Substitutions in a minibinder against a Bacteroidota outer membrane protein

The target is a beta-barrel domain-containing outer membrane protein from an unclassified Bacteroidota bacterium; the sequence may represent one domain.

Target sequence: MKQLITLFFILSLTQLVAQTDKVYILTSDFGYYYQHKDLADASYNVTGLRNYGEKYNALTFNFSAGKKLRNHFYYGVGICYSYDHEEINPDSDTPKVSGSYGYGTTIGFVNKNKTQQGISPLIFIQYFTDLSNRLSFATDFYMKYTFNKAKTSNIYYQPGIGVGTYLKGNENIKVTKKQYIIFGLQPMLRFNISKSVGIEFRFGLIEYTQKTKDDGEPVDRKTNGLEIGFKPENWLLGCYFKL

Starting binder, 67 residues: GEKLKKLLIIFIITQADGKEQIFIDRSDRLLTEEEQEKMREDGEKYFEYLKKFVEEDEKLTIIEIAY

Modelled complex:
Amino acid sequence: MKQLITLFFILSLTQLVAQTDKVYILTSDFGYYYQHKDLADASYNVTGLRNYGEKYNALTFNFSAGKKLRNHFYYGVGICYSYDHEEINPDSDTPKVSGSYGYGTTIGFVNKNKTQQGISPLIFIQYFTDLSNRLSFATDFYMKYTFNKAKTSNIYYQPGIGVGTYLKGNENIKVTKKQYIIFGLQPMLRFNISKSVGIEFRFGLIEYTQKTKDDGEPVDRKTNGLEIGFKPENWLLGCYFKL
Amino acid sequence: GEKLKKLLIIFIITQADGKEQIFIDRSDRLLTEEEQEKMREDGEKYFEYLKKFVEEDEKLTIIEIAY
């Protein structure tokens, strides 16, 4: 997969450099988001206040190539790679043991790790307009098809014999593969460094997602969702080259 | 009222292959009605905690027995 993406990018650049006409645009965008929450609401008084942390990080790469269709419009193709990781684990400071003090016994807990990866070929139409000599606005209207793979590991812990000790019980590992078709809109601001090169900030998205394949539970037919996201987790920073 | 009872609260995650992960909270003495309600409230919070670990093809069940 990596080699194919690299080859596509190299071939695109080679072809565009051979032309002197500025009818093409190449774009590369990157997003990274990290969040750490201390979650203290798994409070069952038998086990004491159990602090646990939720960690989430996400990575996005976009690459695209477009051709000027007419004034104010490009059309083209692209590819998006996404990765995210979610982790829910107890806080190292906090396992409390009960059993004899009140009205309950020690109860177990769960560690969760989930990783997802997606690769999404896409097609797009881009509207663009100049706001000034240096500043422009653009928005992509795209259709993309996502191949997603998720791996979840839940490790179940039971109370041990000693105070504050736990025994590792069963581990439940699940791998699921899903496919989606996505229609979306993604606005951006561009700053022209030169006539041929600039930077762009994609500050949000509106996406309609329909699941088309699921190798997991056939009972769940949840298939559609609308996302409107203009938060930091949706931000991408990138560059564009006009050729 | 003031009926004293023991409580047993059982949480079961049924995995896709039919294996069960069982978590048990049992009072070690008779409880007042107020203590019973507090234990149930704590059990509801634990149920919400466990939901975070239930996959799409799994089931979470809660059983309460007062005696």

The site consists mainly of strands and adjoining loops. Binder strand residues initially lie against target I107, Y156 and N172, while a binder helix sets Y46, Y49 and F53 along target I107 to K112. All structures and binding effects here are inferred by computation, not observed. Each round makes two binder substitutions in the incumbent, the best design so far.

Round 1. It seems that E56K and E58I, placed in the starting design, are highly unfavorable to predicted binding. No reliable pose emerges. In their binder loop, E56 forms a salt bridge with target K178 and E58 hydrogen-bonds to target N172. Reversing one charge and removing the other plausibly forfeits both interactions, outweighing any relief of repulsion from target D214.

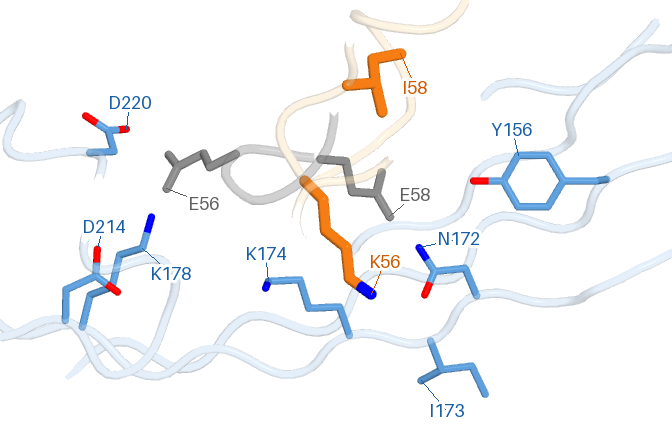
E56K and E58I overlaid on the earlier pose near target N172, K178 and D214, with old side chains gray, new ones orange and target residues blue. These views use one predicted model apiece and draw its polar contacts as dashes; some don't hold up in repeat predictions, and the text doesn't count them.

Round 2. Assuming the binder acquires Q15F and A16S, the complex is predicted to be more stable. On the first strand, Q15 rests against target N172 alone, whereas phenylalanine also reaches Y156 and N170. Loop residue S16 only grazes target K174, and binder I13 now meets Y156. Broader nonpolar cover of that tyrosine may explain the gain. Both substitutions enter the incumbent.

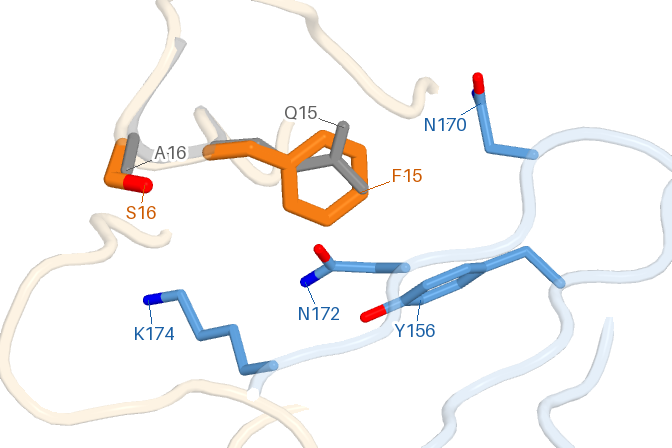
Q15F and A16S with target Y156, N170, N172 and K174.

Round 3. The affinity of the F23L, K45R variant probably sinks below the incumbent's in the model. F23, on the second strand, lies against target I107, G108 and Y156; leucine merely brushes Y157 and Q158. Helix residue R45 gains contact with target S43, but this apparently cannot make up for the missing ring. The pair is dropped.

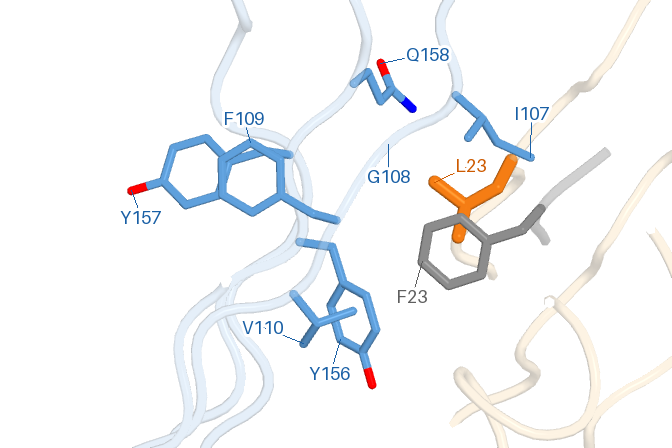
F23L with target I107, G108 and Y156 to Q158.

Round 4. Predicted affinity for the K38L, F53Y variant goes down. Y53 retains the phenylalanine's contacts with target I88, V110 and K112, while L38 loses most of the lysine's contact with target Y101. The pose shifts, and binder K52 loses its salt bridge to target E54. Either helix substitution could be responsible, and neither is kept.

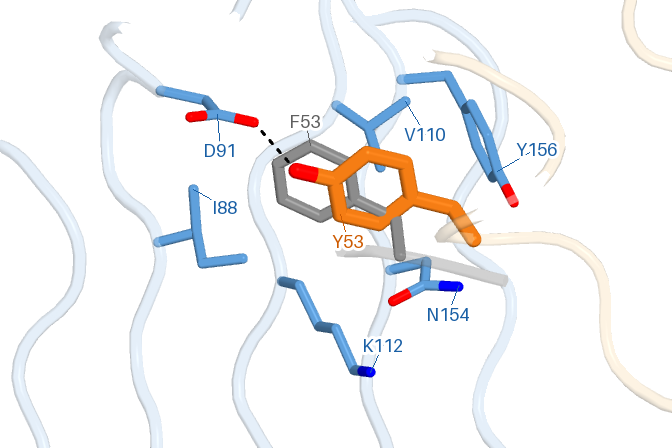
F53Y with target I88, V110, K112 and N154.

Round 5. Once Q21H and D28N are introduced, the design is expected to become a weaker binder. On the second strand, H21 still contacts target Y156 and hydrogen-bonds to N170, and it adds a bond to Q158. Loop residue N28 loosens the aspartate's contact with target Y103. These contacts do not clearly explain the decline. The incumbent stands.

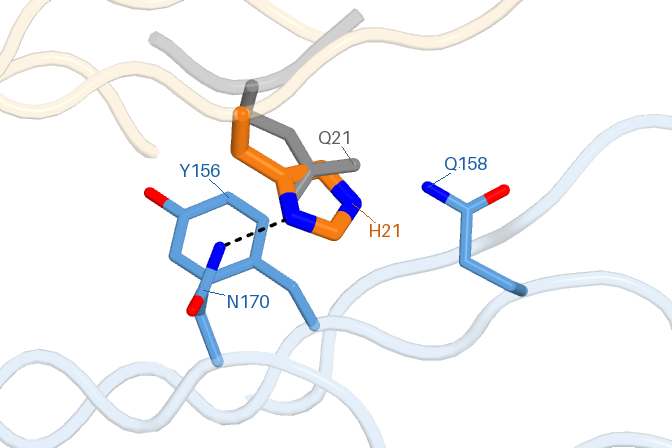
Q21H with target Y156, Q158 and N170.

Round 6. It seems that F15M and F23Y, placed in the incumbent, are favorable to predicted binding. Methionine touches the same target residues as F15. Y23 stays against target G108 and Y156 and adds hydrogen bonds to the backbone of F109 and Y157, suggesting that this position rewards a ring with a polar tip. Binder K19 also gains a bond to the backbone of target E171. Both substitutions are carried forward.

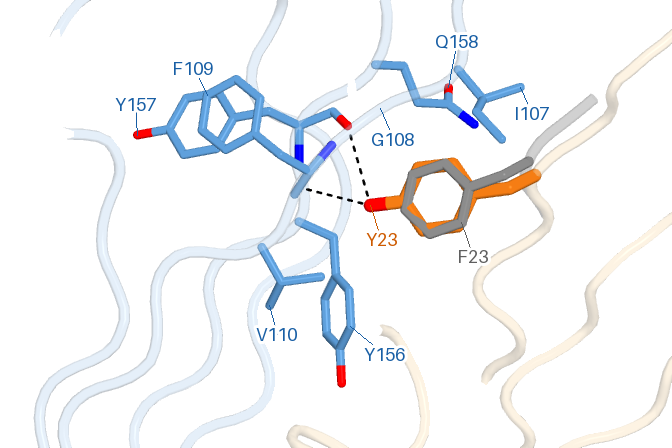
F23Y with target G108, F109, Y156 and Y157.

Round 7. Assuming the binder acquires S27G and E55W, the modelled complex is more stable. Loop residue E55 gives up a salt bridge with target K114, and tryptophan spreads across target T152, K174, T176 and D215 to P218. The pose shifts: binder S16 now bonds to K174, while Y23 loses its bond to F109. Position 27 has little contact before or after, so the broad indole surface is the likelier source of the gain. This variant becomes the incumbent.

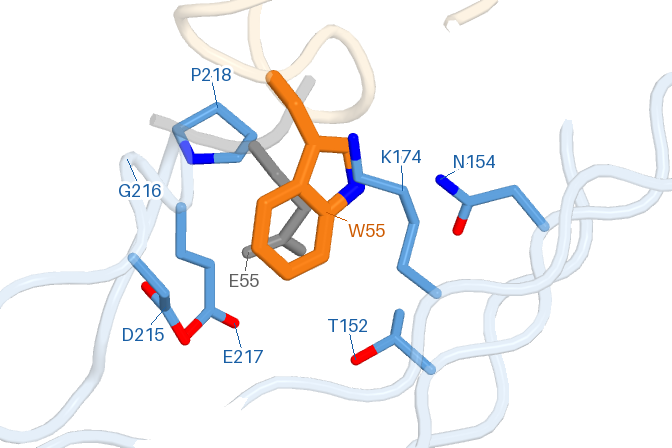
E55W with target T152, K174 and D215 to P218.

Round 8. The predicted affinity of the E20T, I24S variant probably stays level with the incumbent's. Both second-strand positions bind through their backbone, 20 to target N170 and 24 to target T106, and those hydrogen bonds survive. Serine adds another to T106 without evident benefit. The incumbent is retained.

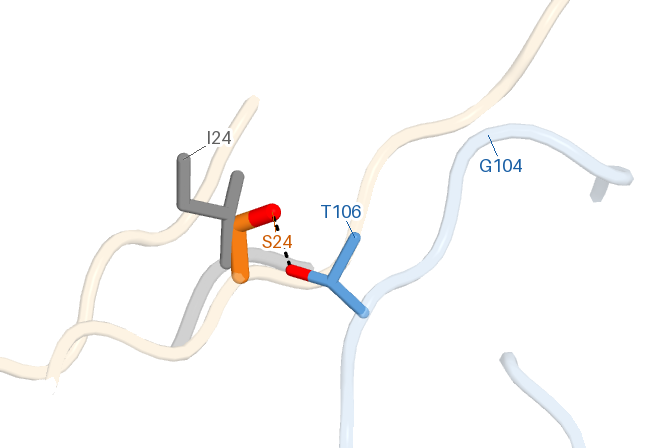
I24S with target G104 and T106.

Round 9. Predicted affinity for the M15E, K19R variant goes down sharply, and its pose is uncertain. Glutamate would put a charge where methionine covers target Y156, N170 and N172, probably at a cost in desolvation. Arginine could in principle preserve the bond from K19 to the backbone of target E171, but its effect is not isolated. Neither is adopted.

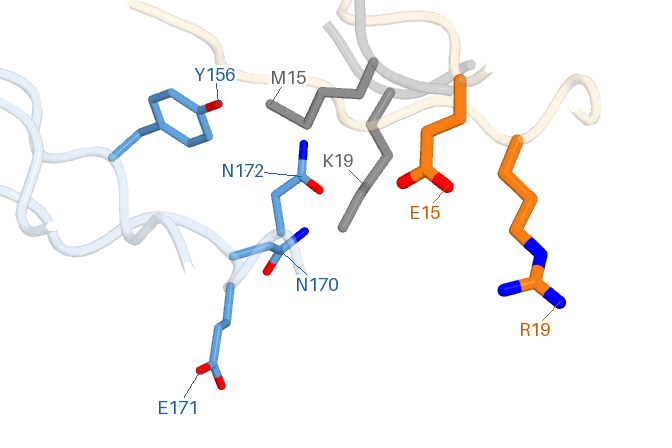
M15E and K19R with target Y156 and N170 to N172.

Round 10. Once I13Y and L31I are introduced, the design is expected to become a much weaker binder. It has no dependable pose. I13, on the first strand, rests on target Y156, and loop residue L31 on target Y103. A bulkier ring or altered branching may fit these surfaces poorly. The incumbent is unchanged.

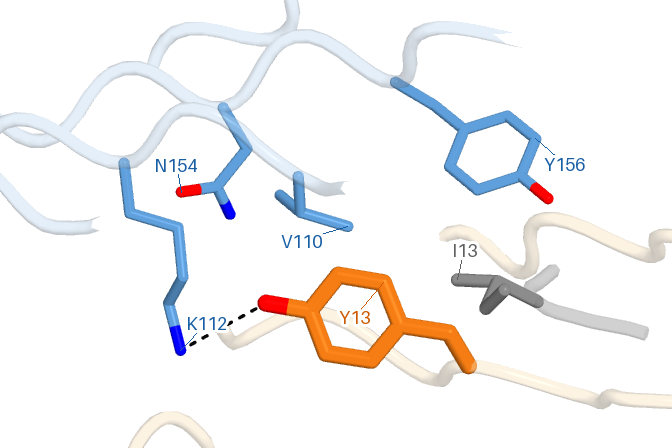
I13Y with target V110, K112, N154 and Y156.

Round 11. It seems that F53W and E58N are highly unfavorable to predicted binding, leaving the pose unresolved. F53 sits against target V110, K112 and N154, where tryptophan may be too large. Asparagine is shorter than E58 and uncharged, and may fail to hold target N172. Both are discarded.

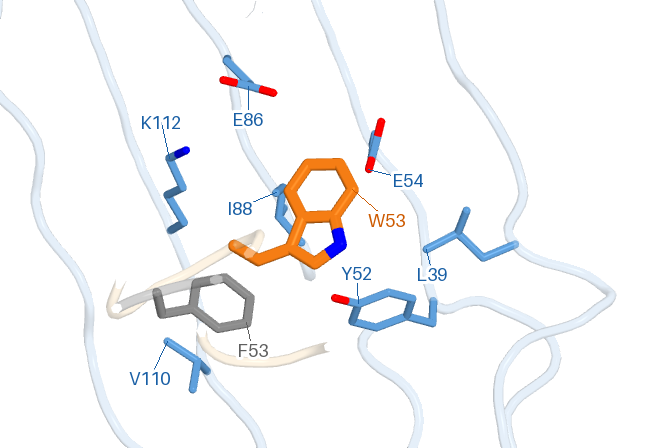
F53W overlaid on the earlier pose near target I88, V110 and K112.

Round 12. Assuming the binder acquires Y49F and F53L, the complex is predicted to be far less stable. No convincing pose is found. Helix residue Y49 hydrogen-bonds to target N89 and the backbone of V110; phenylalanine lacks its hydroxyl. Leucine also removes the flat ring beside V110, so two neighboring anchors may weaken together. The pair is rejected.

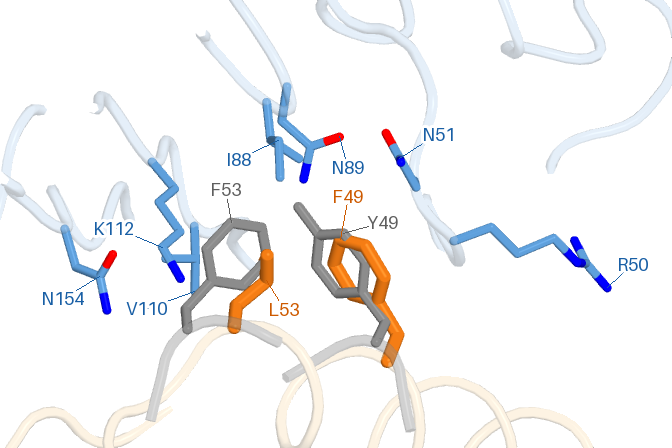
Y49F and F53L with target N89, V110, K112 and N154.

Round 13. The modelled affinity of the K52L, F53I variant probably sinks far below the incumbent's. L52 loses the lysine's contact with target V219 and only skims other residues. I53 keeps backbone hydrogen bonds but nestles against target V110 alone, and binder W55 loses target T176 and D215. Poorer filling at the helix end may thus unsettle the adjoining loop. The incumbent stands.

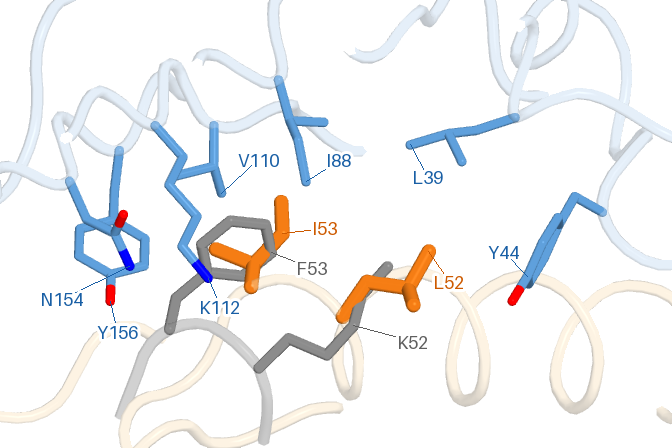
K52L and F53I with target I88, V110, K112 and N154.

Round 14. Predicted affinity for the M15L, I24N variant goes down steeply, with no trustworthy pose. Leucine may lack the reach of methionine or phenylalanine across target Y156, N170 and N172. Asparagine, often a poor strand former, may disturb the backbone pairing of position 24 with target T106, although serine is tolerated there. Neither is kept.

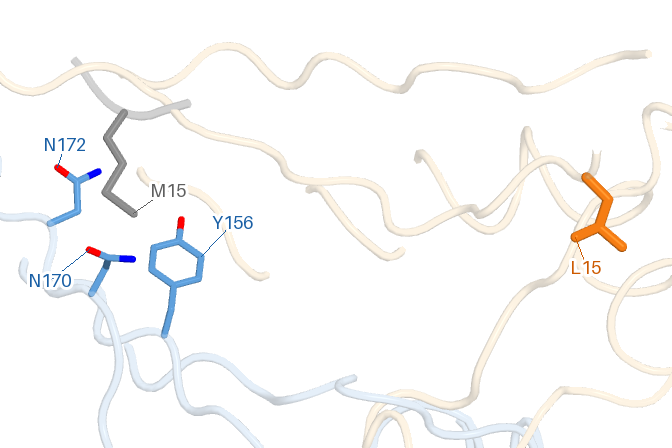
M15L overlaid on the earlier pose near target Y156, N170 and N172.

Round 15. Once I24F and Y49F are introduced, the design is expected to become a weaker binder. F24 preserves the backbone pairing and adds contact with target T106. F49 leans on target Y52 but loses the bonds to N89 and V110. Together with round 12, this suggests that the hydroxyl matters. The pair is dropped.

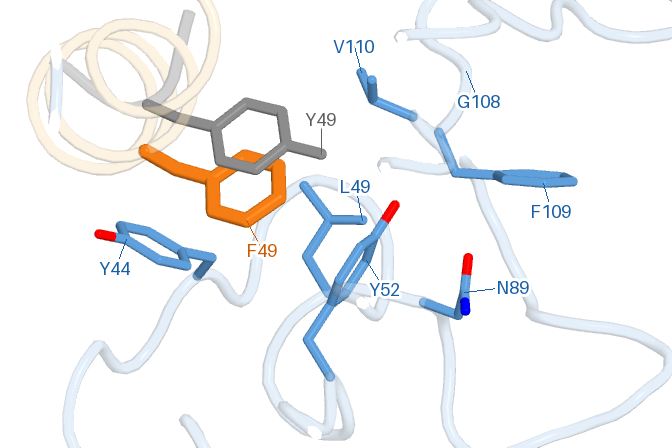
Y49F with target Y52, N89 and V110.

Round 16. It seems that K52F and W55D are highly unfavorable to predicted binding. The pose is left undefined. Aspartate cannot cover the surface that W55 occupies, and would bring negative charge near target D215 and E217. Phenylalanine also replaces the flexible lysine beside target V219. The incumbent remains.

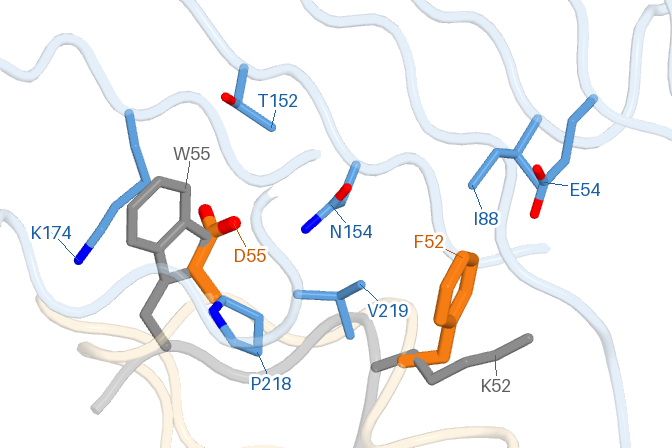
K52F and W55D overlaid on the earlier pose near target T152, K174, P218 and V219.

Round 17. Assuming the binder acquires D28A and Y49W, the modelled complex is much less stable and has no settled pose. D28 makes only glancing contact with target Y103, so position 49 is the likelier cause. Tryptophan can donate a hydrogen bond, but probably not with the geometry tyrosine offers target N89 and V110. Both are discarded.

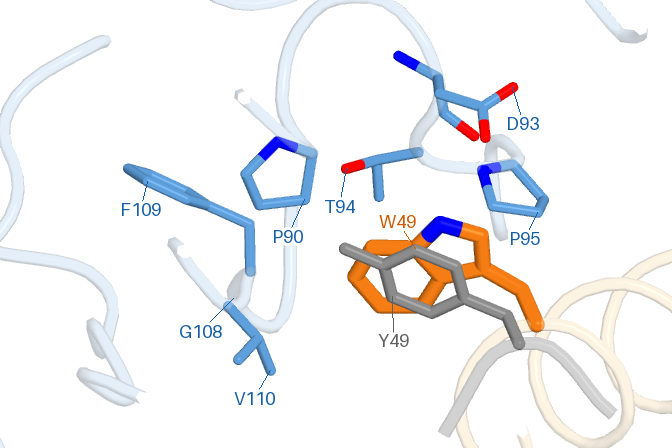
Y49W with target P90 and G108 to V110.

Round 18. The predicted affinity of the G27D, Y46Q variant probably sinks far below the incumbent's. D27 gains hydrogen bonds to the backbone of target Y103 and G104. In the helix, Q46 still touches target I107 but loses the tyrosine's contact with target V46 and its bond to the G108 backbone. Binder Y49 also loses its bond to V110, suggesting that the two tyrosines support each other. Neither substitution is kept.

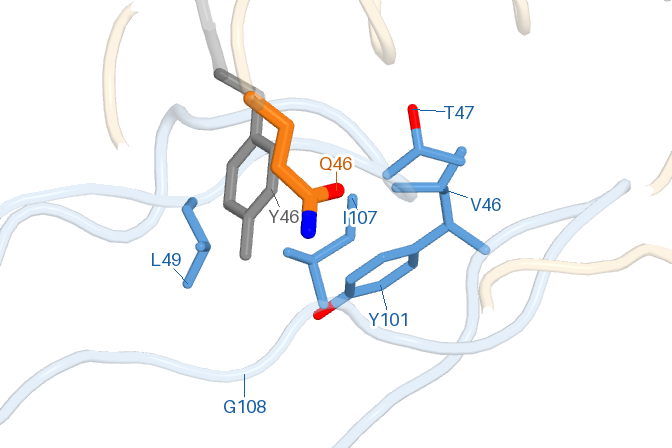
Y46Q with target V46, I107 and G108.

The best design is that of round 7, carrying Q15M, A16S, F23Y, S27G and E55W. It is predicted to bind far better than the starting design, with a confidently modelled interface.

Final binder: GEKLKKLLIIFIITMSDGKEQIYIDRGDRLLTEEEQEKMREDGEKYFEYLKKFVWEDEKLTIIEIAY

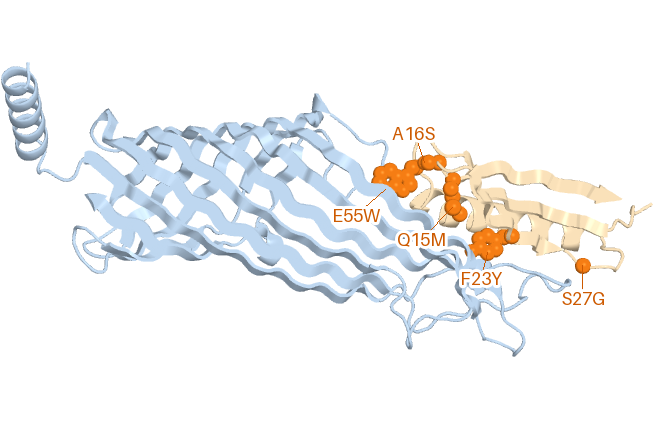
The final complex, with the target pale blue, the binder pale orange and side chains that differ from the start as orange spheres.

The predictions favor a binder that combines aromatic packing with hydrogen bonds to the target's backbone, although paired substitutions leave individual contributions uncertain. On the binder's strands, I13, a long nonpolar residue at 15, Q21 and Y23 gather around target Y156, while position 24 pairs with target T106 through its backbone. The helix does best with tyrosines at 46 and 49, bonded to target G108 and V110, and phenylalanine at 53. The following loop favors tryptophan at 55, against target T152, K174 and D215 to P218, with acidic residues at 56 to 58.

The predictions argue against charge at 15 or 55, loss of the ring at 23 or 46, and any of the replacements tried at 49, 52 or 53. Extra hydrogen bonds at 21, 24 or 27 bring no net predicted gain in the pairs tried.